Mutating a nanobody against an S26 family signal peptidase

The target is an S26 family signal peptidase from Pseudomonadota: MAGFASLAWASFVRPMPRVIYNASASVPVGWYRIEPMRMPHAGDIVLVRLPAVPAALAARRGYLPLGIPLLKRIGARAPQEVCIRGGIVRIDDAPVTTTLPVDAAGRRLQAWRSCRRLRQGELFLLSTDSPASFDSRYFGPVPVSAVIGRAQPLRIEDAR

The starting binder is this nanobody, numbered sequentially along its chain: QVQLQESGGGLVQPGGSLRLSCAASGSISSYLLVGWYRQAPGKQREPVAISLSDGSTVYAEPVKGRFTISRDNAQNKVYLQMNSLKPEDTAVYYCWLYGERRRRSSWGQGTQVTVSS

Co-folded model of the target and the binder:
């Protein structure tokens, strides 16, 4: 009784997911707990709802169903500078990764081609562990308001 | 700023159909995305169906195969045909436009859809 009542109560009290499983290679595969986020920092893993344009593209291409949030790592925040030029992604002038011209199905990917300092309230989502990650390399910085919460690992599976 | 007005909501039995209409005060053909969102009581607003400027459409998983978005650029209207309605489709439905140049959303005031026996 108590276990079922607790689960049902938690499900109705808040819309924010409390625990999720990540099967994507963008961040370590495994279980995560979602907490409210107060101060975003580079390196944090966040549960984020994609902005409208990248969300529609991701859904059209089958990367992520429409309306489903995803886990991504914060690669940079204000006042850091992000520059994507010649397929090379630089954060504060340090090269950190590259962009891909096509996705796994050979469909064109257009890089976010900008060189600028991030504005207050912007987060640049970047998974350097996954060269095929659909992240800010292609859709640019996202507003902090797109973040549902910070993800803390509960149980991480071995990388493959 | 384009104004949006939804109509066509109402009370319907499970398995029934409704067609939502959205009239825009200006041209919709210049918008990158046009679509429908919904918000059930106590839940966050979520996308339902989006029509992209190239004519392709995307749908949220719970509505695939049951809902169809369409638009009439000449009359500046957006439609949502909702078939095989379920109680979990009960929500306020919002018409929505997104313009790349302004990078801003335009929202209607919403129309209530209630699916109850």
């Amino acid at each position: 009784m108590a276990g079922f009542a607790s689960l049902a109560w938690a499900s109705f009290v808040r819309p924010m997911p409390r625990v999720i499983y990540n099967a994507s290679a963008s961040v370590p595969v495994g279980w995560y707990r979602i907490e409210p986020m107060r101060m975003p920092h580079a390196g944090d893993i966040v549960l984020v709802r994609l902005p409208a344009v990248p969300a529609a593209l991701a859904a059209r291409r089958g990367y992520l169903p429409l309306g489903i949030p995803l886990l991504k790592r914060i690669g940079a925040r204000a006042p850091q500078e992000v520059c994507i030029r010649g397929g090379i992604v630089r954060i504060d002038d340090a090269p950190v990764t590259t962009t891909l011209p096509v996705d796994a199905a050979g469909r064109r990917l257009q890089a976010w081609r900008s060189c600028r300092r991030l504005r207050q309230g912007e987060l640049f989502l970047l998974s350097t562990d996954s060269p095929a990650s659909f992240d800010s390399r292609y859709f640019g910085p996202v507003p902090v308001s797109a973040v549902i919460g910070r993800a803390q690992p509960l149980r991480i599976e071995d990388a493959r | 700023q384009v104004q949006l007005q939804e109509s066509g909501g109402g009370l319907v039995q499970p398995g029934g159909s409704l067609r939502l209409s959205c009239a825009a005060s200006g041209s919709i053909s210049s918008y990158l995305l046009v679509g429908w969102y919904r918000q059930a009581p106590g839940k966050q607003r979520e996308p339902v169906a989006i029509s992209l400027s190239d004519g392709s459409t995307v749908y949220a998983e719970p509505v695939k195969g049951r809902f169809t978005i369409s638009r009439d650029n000449a009359q500046n209207k957006v439609y949502l045909q909702m078939n095989s309605l379920k109680p979990e489709d009960t929500a306020v439905y919002y018409c929505w436009l997104y313009g790349e140049r302004r990078r801003r959303s335009s929202w209607g005031q919403g129309t209530q859809v209630t699916v109850s026996s």

All structures and binding effects described here are predicted by computer, not measured in a laboratory.

What happens with tryptophan in place of Tyr59, in the binder's CDR2? Predicted affinity decreases relative to the starting design. Tyr59 only grazes the target's Leu66, yet with the larger ring the binder cannot be placed on the target with confidence. So faint a contact does not explain the loss, and tyrosine stays.

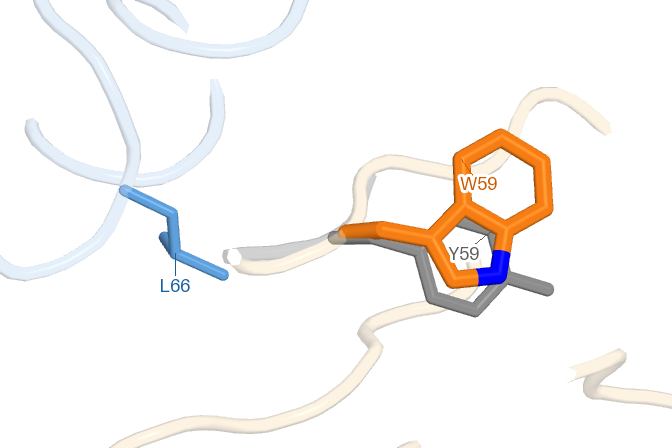
Tryptophan in place of Tyr59 near the target's Leu66, with the old side chain in gray, the new one in orange and the target in blue. Dashes in these pictures mark polar contacts in a single prediction; the text counts only contacts that most of the models share.

How does the binder fare with isoleucine in place of Tyr98, in CDR3? Its predicted affinity decreases. The tyrosine rests against Val53 on a target helix, while the mutant has no reliable bound model. Isoleucine is hydrophobic enough to suit a valine, but it is shorter and branched, and may not cover that surface as a flat ring does.

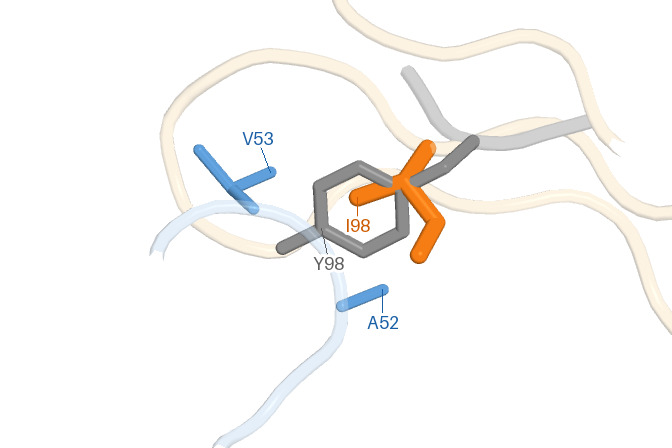
Isoleucine in place of Tyr98, with the target's Ala52 and Val53.

What does glutamine do in place of Ile50, in CDR2? It decreases predicted affinity. Ile50 makes a nonpolar contact with Leu66 in a target loop, and with glutamine the binding position becomes uncertain. A polar amide is probably a poor partner for leucine, whose side chain offers no hydrogen bonds to replace those made with water.

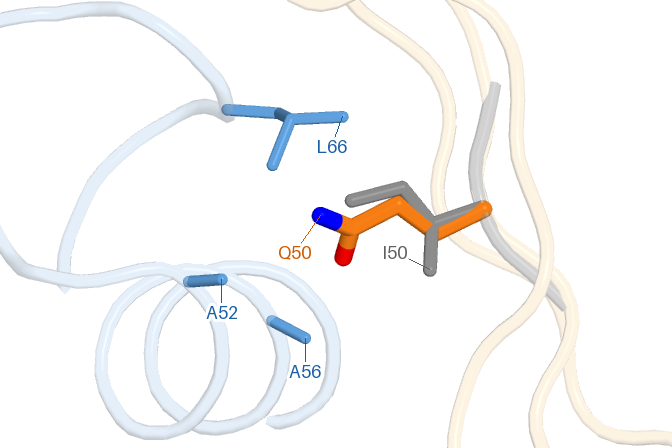
Glutamine in place of Ile50, overlaid on the earlier design's pose, with the target's Ala52, Ala56 and Leu66.

What about glutamate in place of Tyr59? Predicted affinity decreases, so the starting design is still the best design so far. A negative charge replaces a ring at the edge of the target's Leu66, and no dependable complex emerges. The small original contact again leaves the cause unclear.

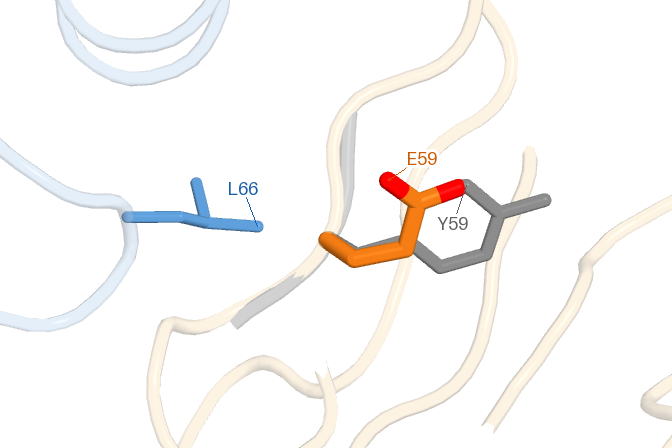
Glutamate in place of Tyr59, beside the target's Leu66.

What follows from tyrosine in place of Leu33, in CDR1? Predicted affinity increases greatly, and this mutant becomes the best design so far. Leu33 lies against the target's Ala52, Val53 and Ala56, whereas Tyr33 settles on Ala56 and the binder shifts. In the binder's framework, Tyr37 now meets the target's Ala52, and Gln44 gains hydrogen bonds to the target backbone at Ser145 and Ala146.

The move has costs. The binder's Leu32 leaves the target's Val53, and the target's Arg60 loses both a salt bridge with the binder's Asp54 and a hydrogen bond with its Ser56. The benefit may therefore come from how the whole binder is reseated, more than from the ring's own contact.

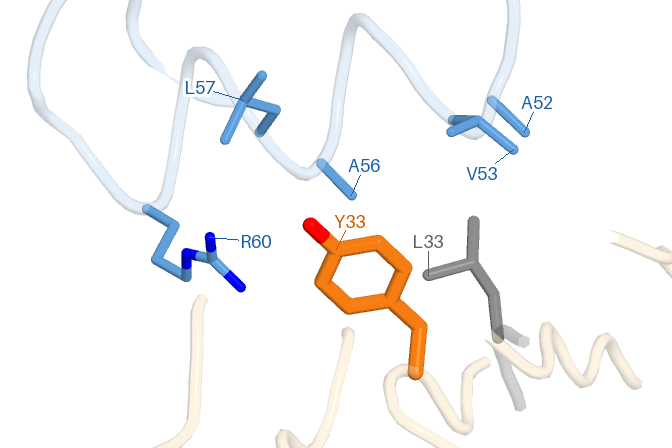
Tyrosine in place of Leu33, with the target's Ala52, Val53, Ala56, Leu57 and Arg60.

With Tyr33 carried forward, what is the effect of isoleucine in place of Val58, in CDR2? There is a large decrease in predicted affinity. Val58 sits against the target's Leu66, but the mutant has no convincing bound model. Isoleucine keeps the hydrophobic character and adds just one carbon, which suggests that there is very little spare room here.

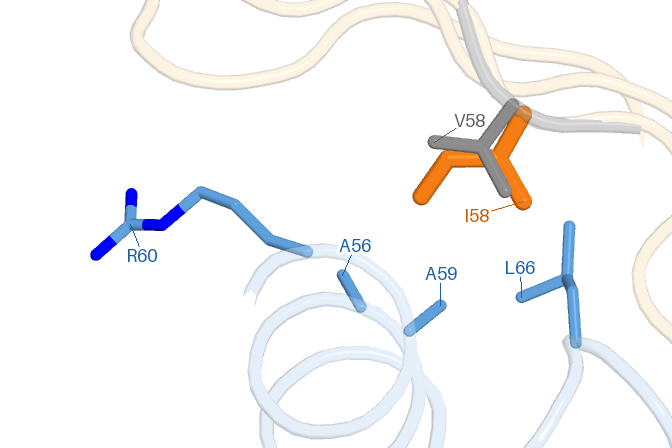
Isoleucine in place of Val58, superimposed on the earlier design's pose, with the target's Ala56, Ala59, Arg60 and Leu66.

How does tyrosine do in place of Leu32, in CDR1? Predicted affinity decreases sharply. In the best design so far, Leu32 only brushes the target's Arg60, and with tyrosine the complex can no longer be modelled reliably. The contacts give no clear reason. The same exchange of leucine for tyrosine thus has opposite effects at neighbouring positions.

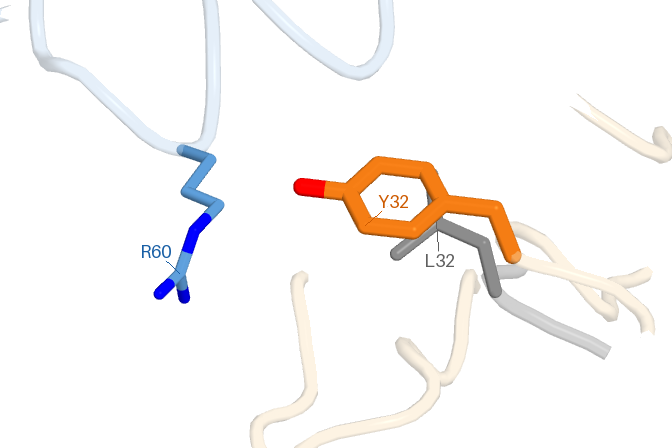
Tyrosine in place of Leu32, near the target's Arg60.

What if the binder has aspartate in place of Tyr33? Its predicted affinity decreases greatly. Tyr33 covers the target's Ala56, while the aspartate mutant has no well-defined position on the target. A short, charged side chain probably cannot reproduce the ring's contact with a nonpolar helix face, and it is costly to remove from water.

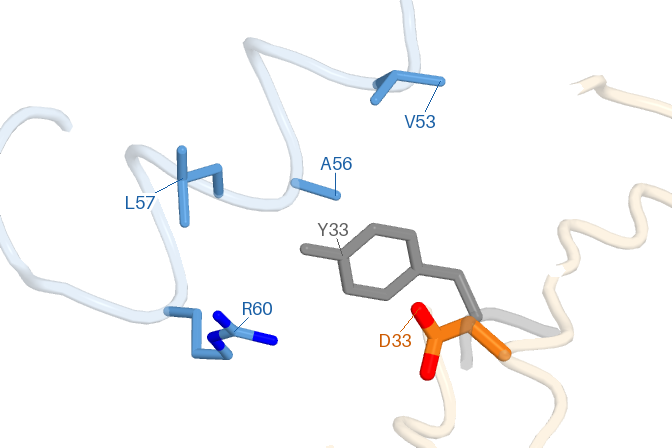
Aspartate in place of Tyr33, overlaid on the earlier design's pose, with the target's Val53, Ala56, Leu57 and Arg60.

And asparagine in place of Tyr33? This also brings a large decrease in predicted affinity. The ring that lies on the target's Ala56 is removed, and the bound arrangement is again in doubt. Asparagine is about the size of aspartate but neutral, so charge alone is unlikely to explain both results. The position seems to need bulk and nonpolar surface.

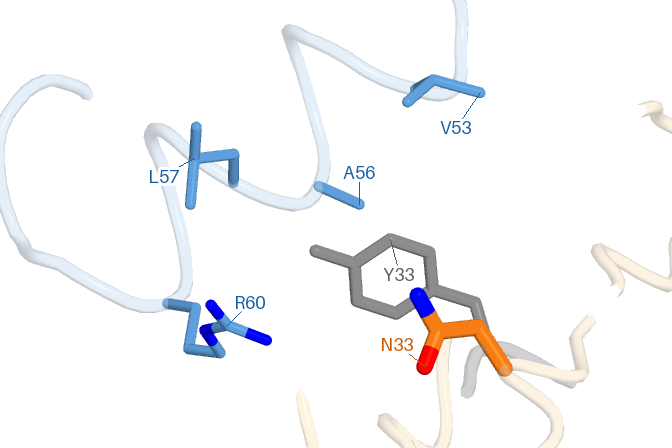
Asparagine in place of Tyr33, set on the earlier design's pose, with the target's Val53, Ala56, Leu57 and Arg60.

What comes of tryptophan in place of Val58? Predicted affinity decreases steeply. Where valine fits against the target's Leu66, the much larger indole yields no trustworthy complex. This agrees with the isoleucine result: a hydrophobic side chain apparently helps here only if its size and shape also fit.

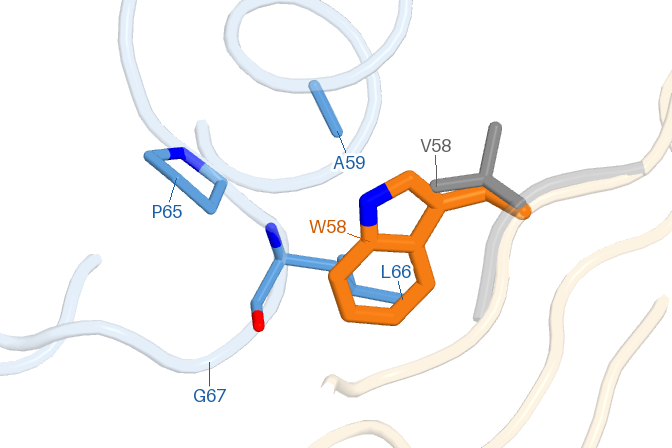
Tryptophan in place of Val58, overlaid on the earlier design's pose, with the target's Ala59, Pro65, Leu66 and Gly67.

How does the binder respond to asparagine in place of Tyr59? Predicted affinity decreases by a wide margin. Both side chains only skim the target's Leu66, but the mutant sits differently on the target. Its Gln44 loses hydrogen bonds to the target backbone at Ala146 and Val147, and its Glu46 loses contact with the target's Arg49. These distant losses may account for the result, although the local contacts do not show why the binder moves.

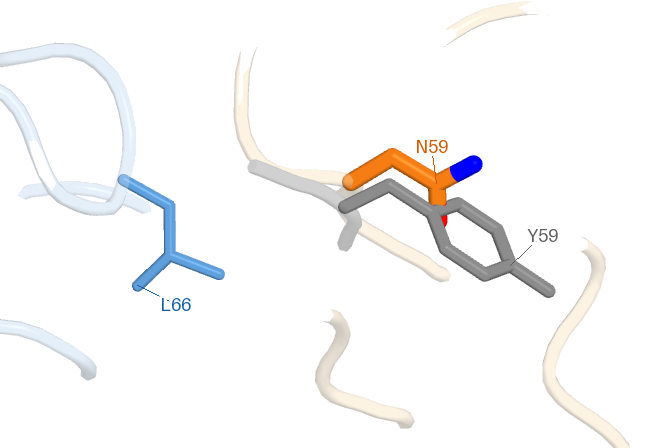
Asparagine in place of Tyr59, with the target's Leu66.

What does asparagine do in place of Val58? It greatly decreases predicted affinity. Valine offers the target's Leu66 a compact nonpolar surface, and with the amide the binder's placement becomes uncertain. Asparagine is close to valine in size, so crowding is a less likely cause here than polarity. The position appears to need a side chain that is both small and hydrophobic.

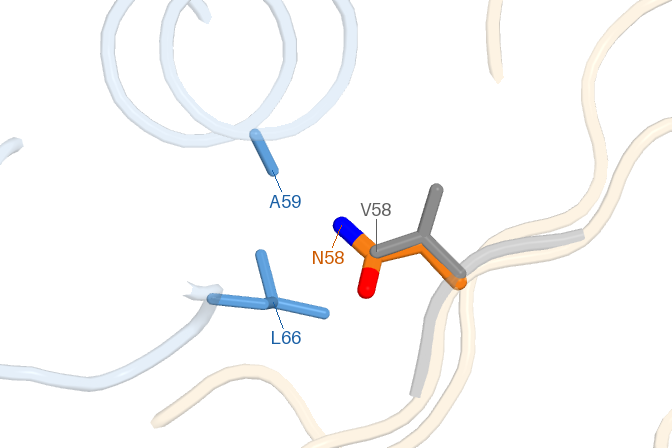
Asparagine in place of Val58, superimposed on the earlier design's pose, with the target's Ala59 and Leu66.

What is the result of phenylalanine in place of Leu52, in CDR2? A large increase in predicted affinity makes this mutant the best design so far. Leu52 leans on the target's Arg60, while Phe52 reaches both Arg60 and Ala56, a helical turn apart. The binder's Asp54 regains its salt bridge with Arg60, and its Val58 trades contact with the target's Leu66 for the target's Ala59.

A flat aromatic ring is well suited to lie across an alanine methyl group and alongside an arginine. It plausibly fills this part of the interface better than leucine, and may help hold Arg60 within reach of the aspartate.

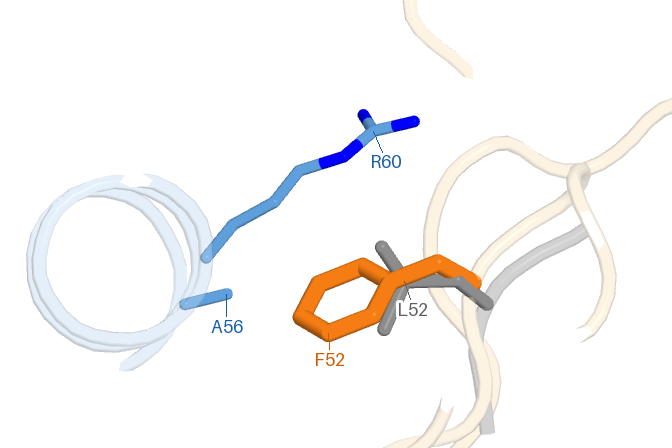
Phenylalanine in place of Leu52, with the target's Ala56 and Arg60.

With Tyr33 and Phe52 both carried forward, what happens with tyrosine in place of Val58? Predicted affinity decreases sharply. Valine now rests on the target's Ala59, and the tyrosine mutant cannot be placed reliably. Although its partner has changed, this position probably still lacks space for a large ring.

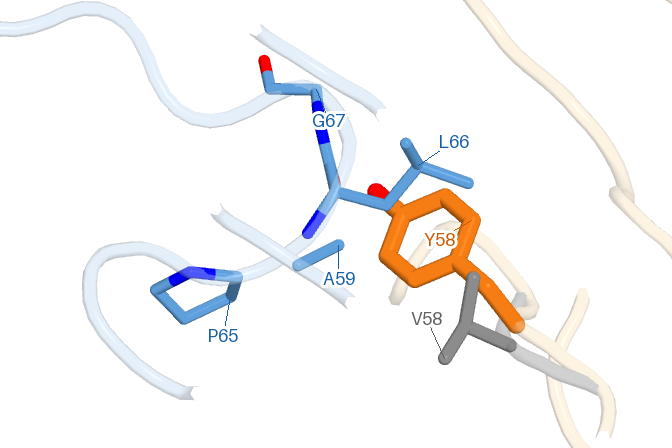
Tyrosine in place of Val58, overlaid on the earlier design's pose, with the target's Ala59, Pro65, Leu66 and Gly67.

How does the binder fare with isoleucine in place of Tyr59? Predicted affinity stays about the same, and the mutation is not kept. Isoleucine, like tyrosine, makes only a glancing contact with the target's Leu66. The binder's Val58 recovers its own contact with Leu66, which shows that an added contact need not bring a predicted gain.

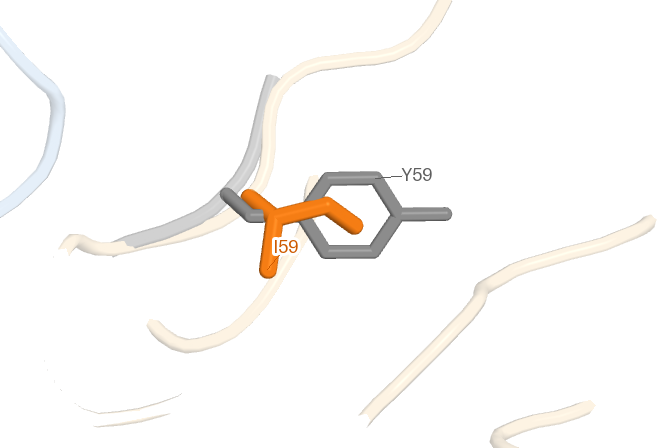
Isoleucine in place of Tyr59, with the earlier binder overlaid on the new pose and no target residue near enough to be drawn.

What about arginine in place of Tyr59? Predicted affinity is essentially unchanged, so tyrosine stays. Both side chains sit at the fringe of the target's Leu66, and the positive charge finds no new partner. This design tolerates two very different residues here, perhaps because Phe52 steadies it. However, the mutations that hurt at this position use other side chains in earlier designs, so the effects of residue and background cannot be separated.

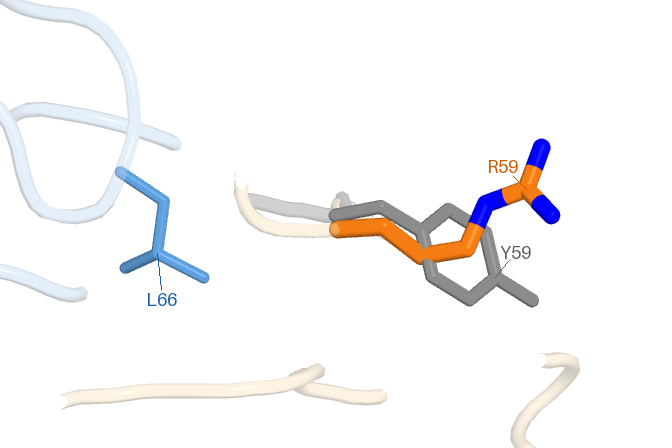
Arginine in place of Tyr59, near the target's Leu66.

What follows from phenylalanine in place of Tyr98? Predicted affinity holds roughly steady, and the best design so far keeps its tyrosine. Either ring lies against the target's Val53, so the hydroxyl group seems to contribute little. Together with the decrease for isoleucine in the starting design, this suggests that the aromatic ring is the useful part.

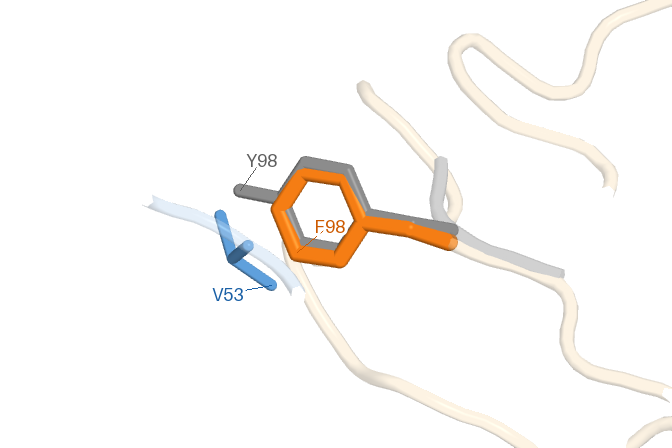
Phenylalanine in place of Tyr98, with the target's Val53.

The best design overall has tyrosine in place of Leu33 and phenylalanine in place of Leu52. Its predicted affinity is far higher than that of the starting design, and its interface is modelled with confidence. Its sequence is: QVQLQESGGGLVQPGGSLRLSCAASGSISSYLYVGWYRQAPGKQREPVAISFSDGSTVYAEPVKGRFTISRDNAQNKVYLQMNSLKPEDTAVYYCWLYGERRRRSSWGQGTQVTVSS

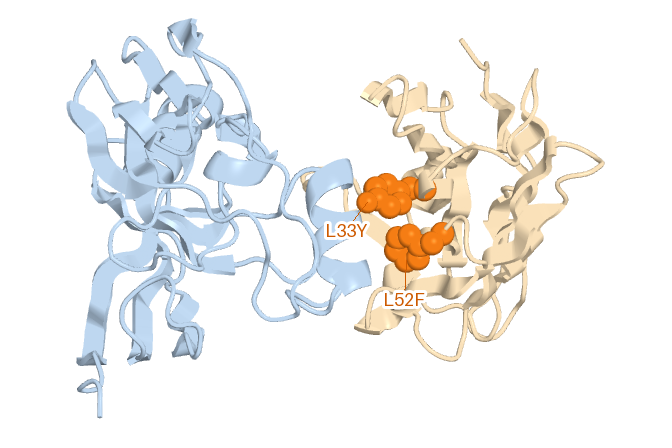
The whole final complex, with the target in pale blue, the binder in pale orange and the changed side chains, Tyr33 and Phe52, as orange spheres.

Against this target, the predictions favor a binder that covers the helix face formed by Ala52, Val53 and Ala56 with aromatic side chains. The clearest gains come from the binder's Tyr33 on the target's Ala56, and its Phe52 across Ala56 and Arg60. At binder position 98, either tyrosine or phenylalanine serves against the target's Val53. The binder's Tyr37, Trp96 and Trp107 also line this helix, though no mutant tests them.

Beside these rings, the predictions favor hydrophobic Ile50 against the target's Ala56 and Leu66, and compact Val58 against its Ala59. Other modelled contacts are untested by direct mutation: the binder's Pro47 rests on the target's Leu66 and Gly67, its Asp54 pairs with Arg60, and its Gln44 hydrogen bonds to Arg49 and the backbone of Ser145 and Ala146.

In the binder, the predictions argue against small polar residues at 33, glutamine at 50, tyrosine at 32, isoleucine at 98, and side chains larger or more polar than valine at 58. No replacement tried at 59 increases predicted affinity and several decrease it, so even a residue with hardly any target contact deserves caution.